The target is a bacterial DUF4391 domain-containing protein, and the sequence used here may be just one domain of it.

Target sequence: MIEFPSATVVGRRLPKEAFYKHLPLTKPLKDKFVSDVERIVVENSLTKSNLNLNDDAEINEIMLLSITLKKQEFDGKVVEAIARQNQHKLIFLLIYENSYQLALYHSKLYRTSWMQKDQVSLRPQGFSLDEIWNCFIEQIALFAEQAENIRTLSIEERLALQEKIQKLEKQIQKTETAAWKEQQPKKQFALYTKLREYQKQLEELKHGQA

The binder is a helical miniprotein of 70 residues, starting from this sequence: NEDEIIEKFLKRFEDLDEEEAEELKLIVRIFMIIFGEKAIEEFFKEFNGSPDFETFMEYFMKMFDNDDDQ

Folding the sequences together gives this model.
């Protein structure tokens, strides 16, 4: 489970009504907020002082919010709306019954897979809040298995590479579907040729040769 | 600006002890972090009740403790 120091505990519930009143939500997003969210709690606040950090940082506070959901297949735009309306560093623990998911917003929303309670782990490692935030990005947003030479890249470079991989996988799936449906042999051959090129590019990216 | 807004809230109330003052700072900071400075200033303008801390906290938490699922 998440084991932040006791000095960081807040345990303060936030009502959904505050979000309706004070966030500029569209009607559809407000409706999803009502339908998908049961409860929001500020669980922890991480500061230089309450973590006894020695180094100053650009980031002065990181907050962990838990969101209890009414549906496991909720619309992630609800979480994004909370994160995008401010520029502070928020970590989310999404809860549906006995299933848990970590999320954070860093240019876009990143989420882990759904986990059981004993699989949930988030460790504040570093000498400054900037380092701790990067550590949280690594724990929540990055693939668990990356080649060792990729792990020496900056967090931003690793996130960018991950996005390239995901886009290419999507492109591969689209091209494969199109090739399977194509009736003209010459066009079908061209699609399969393009598919093999994309698959080669994907392998190069995954093995750190890009 | 966070410090200025927090100080405005602290000055609104009389006779806060250290624990009450820290709780107020925390709540105001949480509100600003999640909803922004404009939202807390609007809330501050809307609150025209007693300067009593307990009354303010009841009003403030009334917005937060409404559990109705609409």

The site it initially covers includes a target helix carrying A18, F19, K21 and H22, nearby nonpolar residues such as L14, V42 and M63, and the charged R12, R13 and E61. All structures and outcomes here are model predictions, and none has been tested by experiment.

## Trial 1

Q: What does E2P/D69Y do to the starting design?

A: Predicted binding is about unchanged, and neither substitution is kept. Binder E2, in helix 1, only grazes target H88, and proline makes no lasting contact. Position 69, in the binder's tail, engages the target with neither side chain.

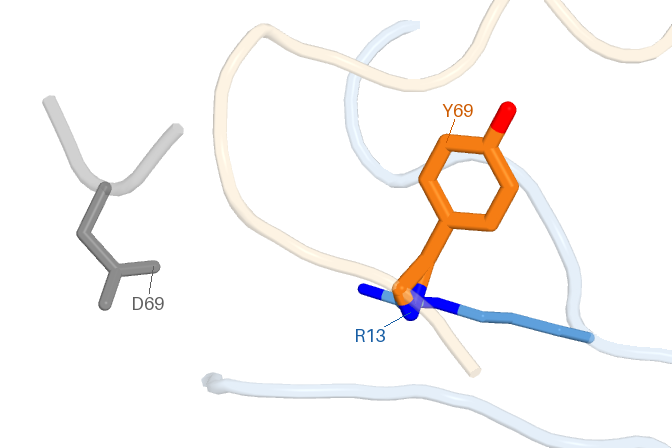
D69Y near target R13, with the old binder laid onto the new pose; in close-ups the old side chain is gray, the new one orange and target residues blue. Each close-up shows one of several predicted models, with close polar atoms joined by dashes; only those that persist from model to model count as bonds in the text.

## Trial 2

Q: How does I33R/E46F/E54K compare with the starting design?

A: It is level by the score and is not adopted. In helix 2, arginine 33 still lies against target M63 and H88 and adds a salt bridge to target E61, but loses isoleucine's backbone hydrogen bond to target N86. E46F removes a salt bridge to target K21, while position 54 stays out of contact. Gains and losses may cancel.

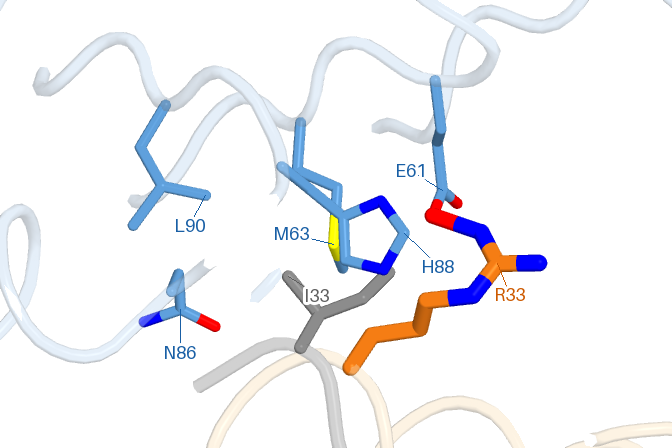
I33R with target E61, M63, N86, H88 and L90.

## Trial 3

Q: What happens with E23L/I34L, both in helix 2?

A: The pair is predicted to be harmless but no help, so the starting design stays. Leucine 23 cannot form glutamate's salt bridge with target R12. Leucine 34 keeps the contacts with target L14 and F19 and also reaches L90, which might offset that loss.

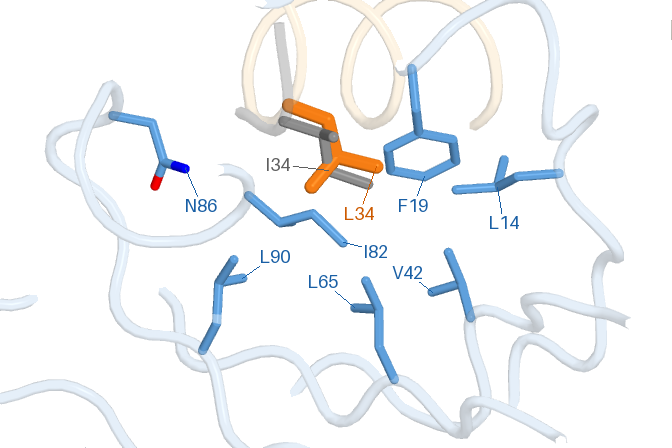
I34L among target L14, F19, V42, L65, I82, N86 and L90.

## Trial 4

Q: Does E2N/I27V change anything?

A: Expected affinity hardly moves, and both are set aside. Asparagine 2 gains a hydrogen bond to target H88, while the shorter valine 27 no longer rests against target R12 as isoleucine did.

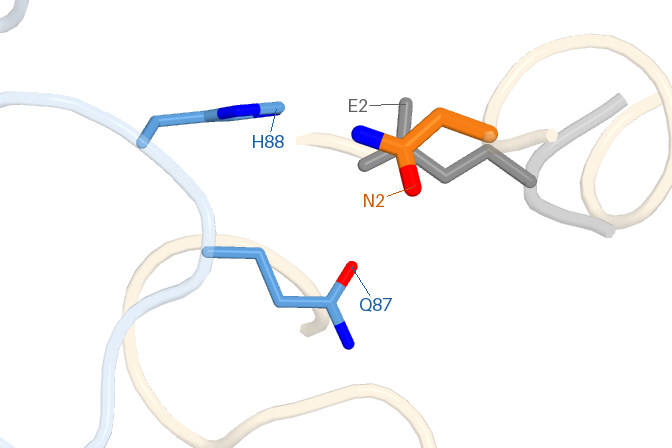
E2N beside target Q87 and H88.

## Trial 5

Q: What is the effect of M61D/D69N?

A: It is expected to enhance affinity greatly and becomes the best design so far. Binder M61, in helix 4, only brushed target R12, and neither new residue holds a steady contact, so direct contacts do not explain the gain.

Elsewhere, binder F60 and M63 now meet target P15, and that methionine also reaches target A18, while binder I34 leaves target L14. Helix 4 may be seating differently, though neither substitution can be credited alone.

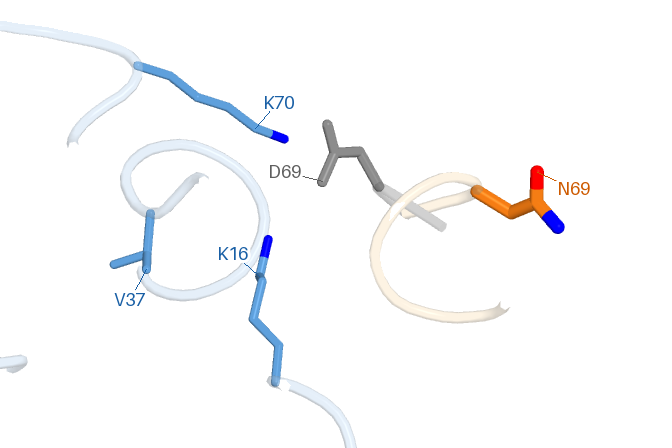
D69N with target K16, V37 and K70.

## Trial 6

Q: With M61D/D69N in place, how does E23Y/I27L fare?

A: Predicted binding is much weaker, and the pair is dropped. Binder E23 and I27 both lay against target R12, with E23 also pairing with its charge. Tyrosine scarcely reaches it and leucine loses contact. Binder I30 lets go of R12 too, although binder F60 picks it up. A looser hold on this arginine is a plausible cause.

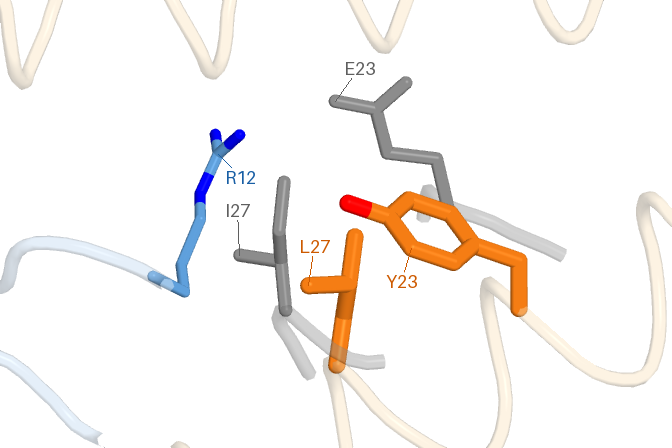
E23Y and I27L around target R12.

## Trial 7

Q: What about I34L/M63F?

A: This variant is far inferior by the score and is not kept. Leucine 34 touches target L14 and L90 but gives up F19, L65 and the backbone hydrogen bond to N86. Phenylalanine 63 retains methionine's partners, target P15, E17 and A18, yet binder F60 loses P15 and binder F64 loses target R13. The rigid ring may disturb helix 4, but its effect is not isolated.

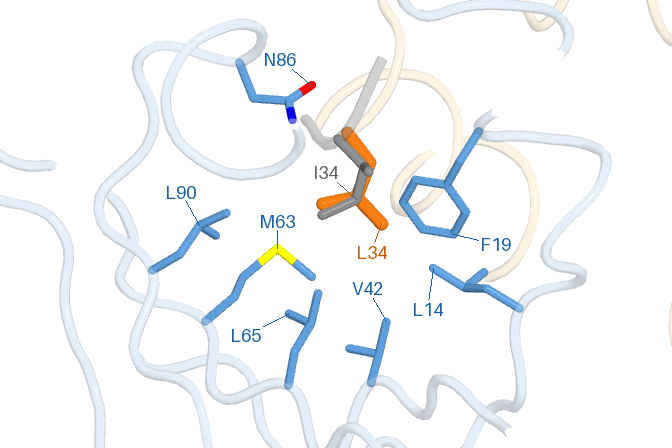
I34L amid target L14, F19, V42, M63, L65, N86 and L90.

## Trial 8

Q: Where does E23R/N66Y lead?

A: It is expected to reduce affinity sharply, so the best design so far stands. Arginine 23 replaces the salt-bridge partner of target R12 with a like charge and loses contact. Tyrosine 66, at the end of helix 4, loses asparagine's hydrogen bond and packing with target E17. Either loss could contribute.

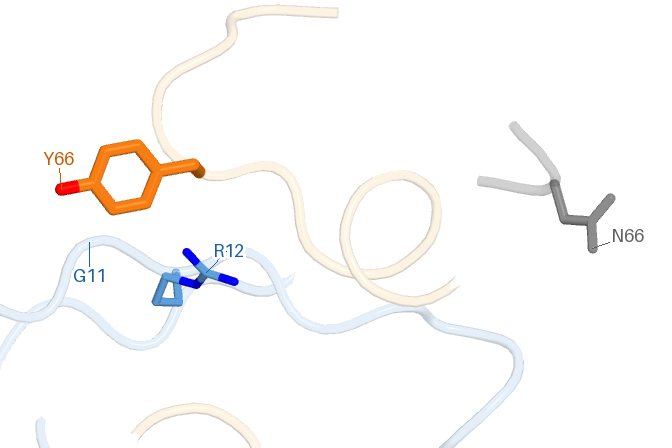
N66Y near target G11 and R12, with the old binder laid onto the new pose.

## Trial 9

Q: How does F31Y/A39K/D67E perform?

A: The trio is predicted to be very harmful and is discarded. Tyrosine 31 loses phenylalanine's contact with target A18. Lysine 39, in helix 3, merely skims target H22, where the small alanine fitted closely. In the tail, glutamate 67 gains a salt bridge to target R13 and keeps P15 and K16, but loses aspartate's hydrogen bond to the E17 backbone. Poorer packing against the target helix may outweigh the new charge pair.

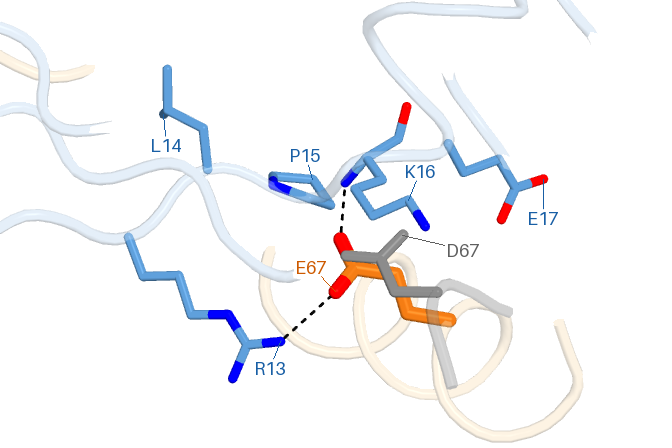
D67E alongside target R13, L14, P15, K16 and E17.

## Trial 10

Q: What follows from E23Q/F35K/D68H?

A: This is expected to be a much weaker binder and is not retained. The complex cannot be placed reliably, so only the old contacts offer clues. Binder F35 nestled among target A18, F19, H22 and L23, a largely nonpolar patch likely to suit lysine poorly. E23Q also removes the charge facing target R12, while binder D68 had only grazed target R13.

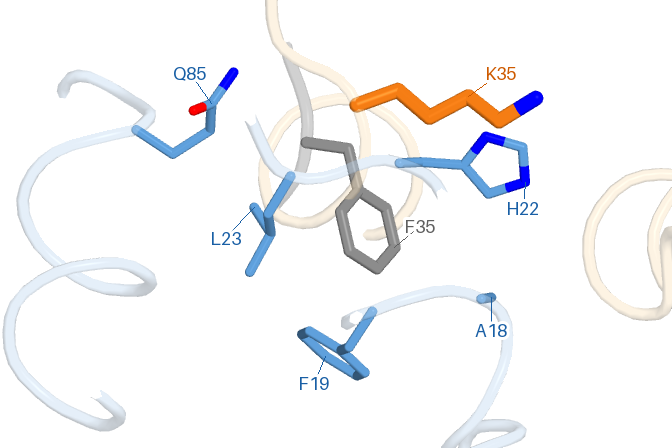
F35K with target A18, F19, H22, L23 and Q85.

## Trial 11

Q: What does R29W/F35R do?

A: Predicted binding is far weaker, again with no trustworthy pose, and the pair is dropped. Tryptophan 29 cannot reproduce arginine's salt bridge with target E61, and arginine 35 puts a charge where the ring lay against target F19 and L23. Both are plausible costs.

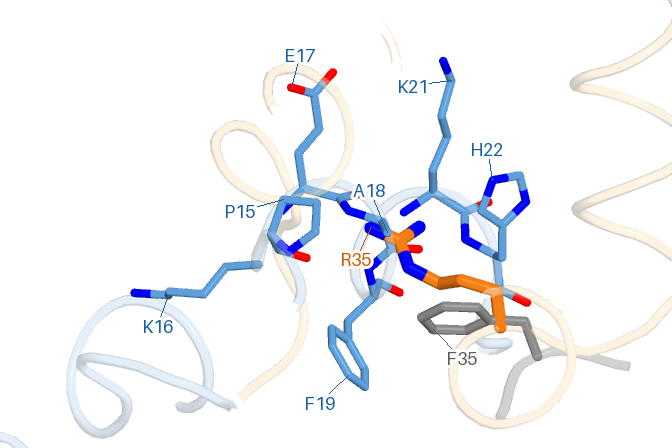
F35R with target P15, K16, E17, A18, F19, K21 and H22, the variant laid onto the earlier design's pose.

## Trial 12

Q: How does I34V/N66Q compare?

A: It is inferior by the score and is not carried forward. The smaller valine 34 touches target L14 and F19 but loses L65, L90 and the backbone bond to N86. Glutamine 66, one carbon longer than asparagine, loses the hydrogen bond to target E17. Side-chain length may matter at both positions.

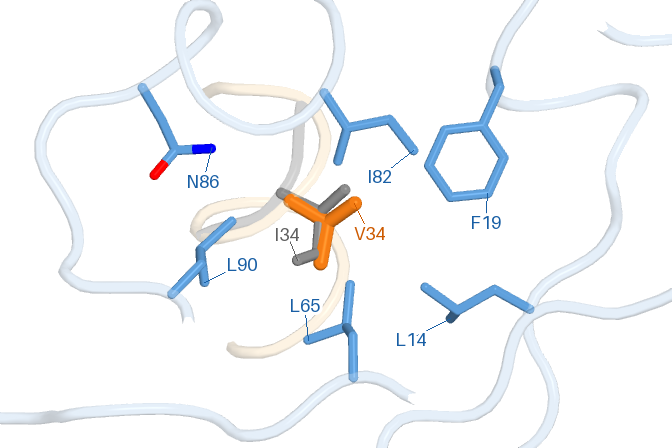
I34V with target L14, F19, L65, I82, N86 and L90.

## Trial 13

Q: What is the result of F35M/E42K?

A: It is expected to reduce affinity greatly, leaves the pose uncertain, and is set aside. Methionine is nonpolar but lacks the flat ring that binder F35 laid against the target helix. Binder E42 had little contact beyond brushing target H22, though lysine there could repel the neighbouring target K21. All three F35 variants fare badly, which suggests the ring matters, but each carries other substitutions.

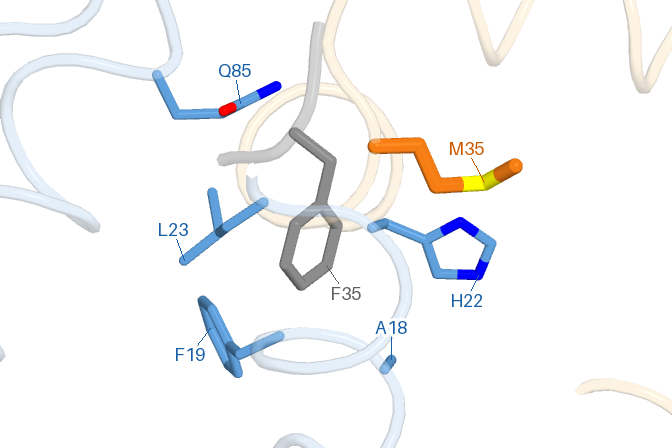
F35M beside target A18, F19, H22, L23 and Q85.

## Trial 14

Q: What happens with E14T/I34L?

A: Predicted binding is much stronger, making this the best design so far. Loop position 14 has no steady target contact before or after, and leucine 34 keeps isoleucine's contacts with target F19, L65, L90 and N86. Elsewhere, binder F31 gains target H22, the D67 backbone bonds to target Y20, and binder E42 takes over from E46 in pairing with target K21.

The substituted residues' own contacts do not explain the gain. I34L has now accompanied neutral, unfavorable and favorable outcomes, so its separate value is unknown.

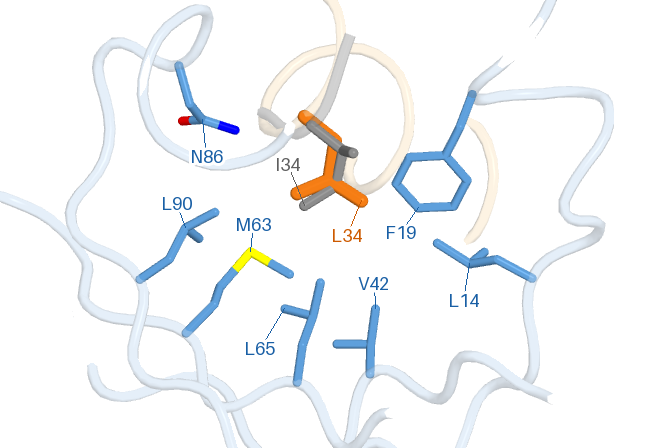
I34L surrounded by target L14, F19, V42, M63, L65, N86 and L90.

## Trial 15

Q: With E14T/I34L added, how does D67E/D68E fare?

A: It is predicted to be harmful and is not kept. Binder D67 lay against target P15 and K16 and hydrogen-bonded to the backbone of K16 and E17, while binder D68 formed salt bridges with target K16 and K70. Neither glutamate holds a steady contact. Since charge is preserved, the tail's fit probably depends on the shorter side chain at one or both positions.

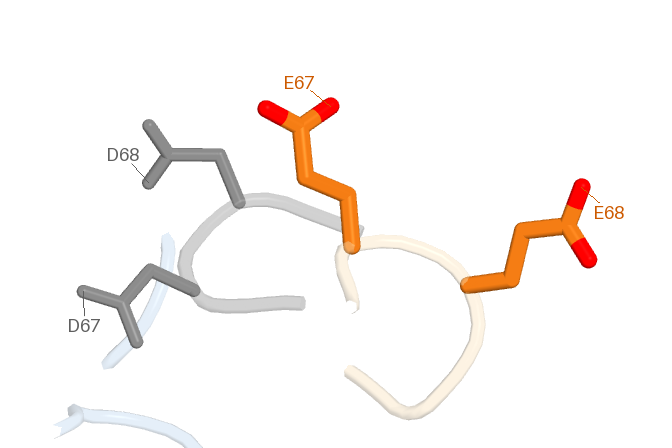
D67E and D68E, with the old binder laid onto the new pose and no target residue near enough to draw.

## Trial 16

Q: What is the effect of F31Y/Y59F?

A: The variant is expected to be a weaker binder, and both substitutions are dropped. Tyrosine 31 keeps target A18 and H22 and adds a hydrogen bond to H22. Phenylalanine 59, lacking the hydroxyl, loses the hydrogen bond to target K21, whose salt bridge shifts from binder E42 back to E46. The new bond apparently fails to make up for the old one.

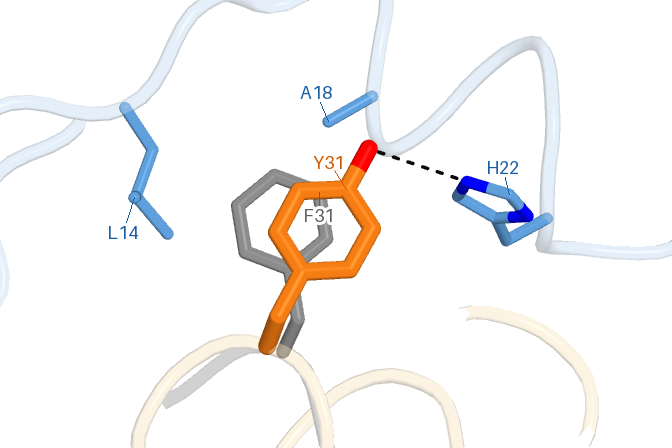
F31Y with target L14, A18 and H22.

## Trial 17

Q: How does I33V/F60Y/Q70F perform?

A: It is superior by the score, and all three are kept. Valine 33 still meets target M63 and H88 but loses the backbone bond to N86. Tyrosine 60 keeps target P15, adds R12 and hydrogen-bonds to the R13 backbone. At the binder's tip, phenylalanine 70 extends glutamine's contacts with target K30 and V34 to Y20 and D31. The two aromatics plausibly help by covering more surface, though neither is tested alone.

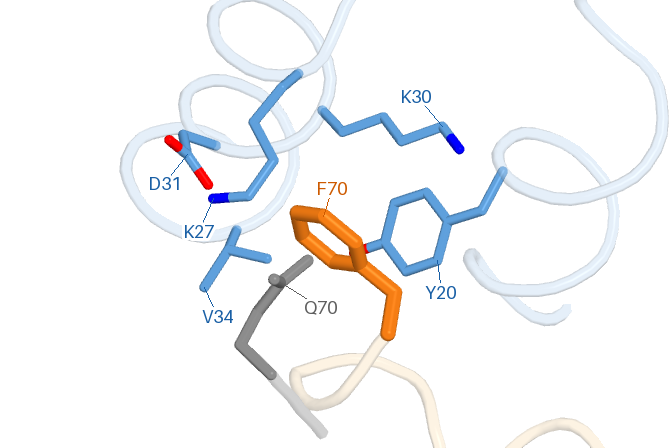
Q70F with target Y20, K27, K30, D31 and V34, the old binder laid onto the new pose.

## The resulting design

The best design overall is that of trial 17, carrying E14T/I33V/I34L/F60Y/M61D/D69N/Q70F. It is expected to be a much stronger binder than the start, and its interface is predicted with confidence.

Final sequence: NEDEIIEKFLKRFTDLDEEEAEELKLIVRIFMVLFGEKAIEEFFKEFNGSPDFETFMEYYDKMFDNDDNF

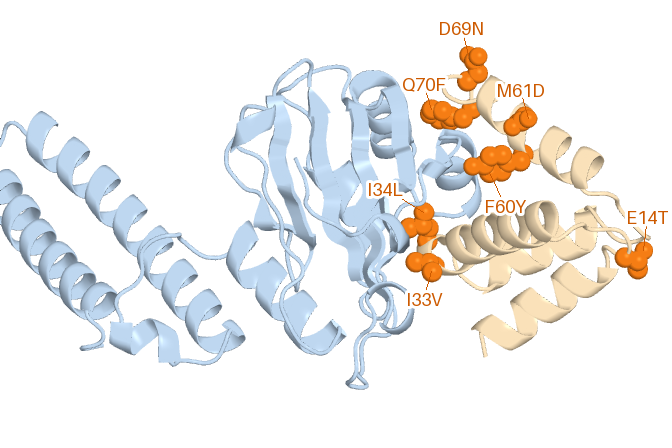
The whole final complex, with the target pale blue, the binder pale orange and side chains that differ from the start as orange spheres.

## What this target wants

The predictions favor a nonpolar face on binder helix 2: I30 against target L14 and V42, leucine or isoleucine at 34 against F19, L65 and L90, and F35 against A18, F19, H22 and L23. Around it, they favor binder E23 and I27 at target R12, R29 opposite target E61, a small residue at 39 beside target H22, and E42 and Y59 bonding to target K21.

In helix 4 and the tail, the favored arrangement has binder Y60, M63 and F64 around target P15, the short polar N66, D67 and D68 at target K16 and E17, and an aromatic residue at 70 near target Y20 and V34. Positions 14, 61 and 69 deserve attention too, since large predicted gains accompany changes there without direct contact.

The predictions argue against replacing binder F35, placing a positive charge at 23, shrinking 34, or lengthening 66 through 68. Because every trial combines substitutions, these preferences remain inferences about individual positions.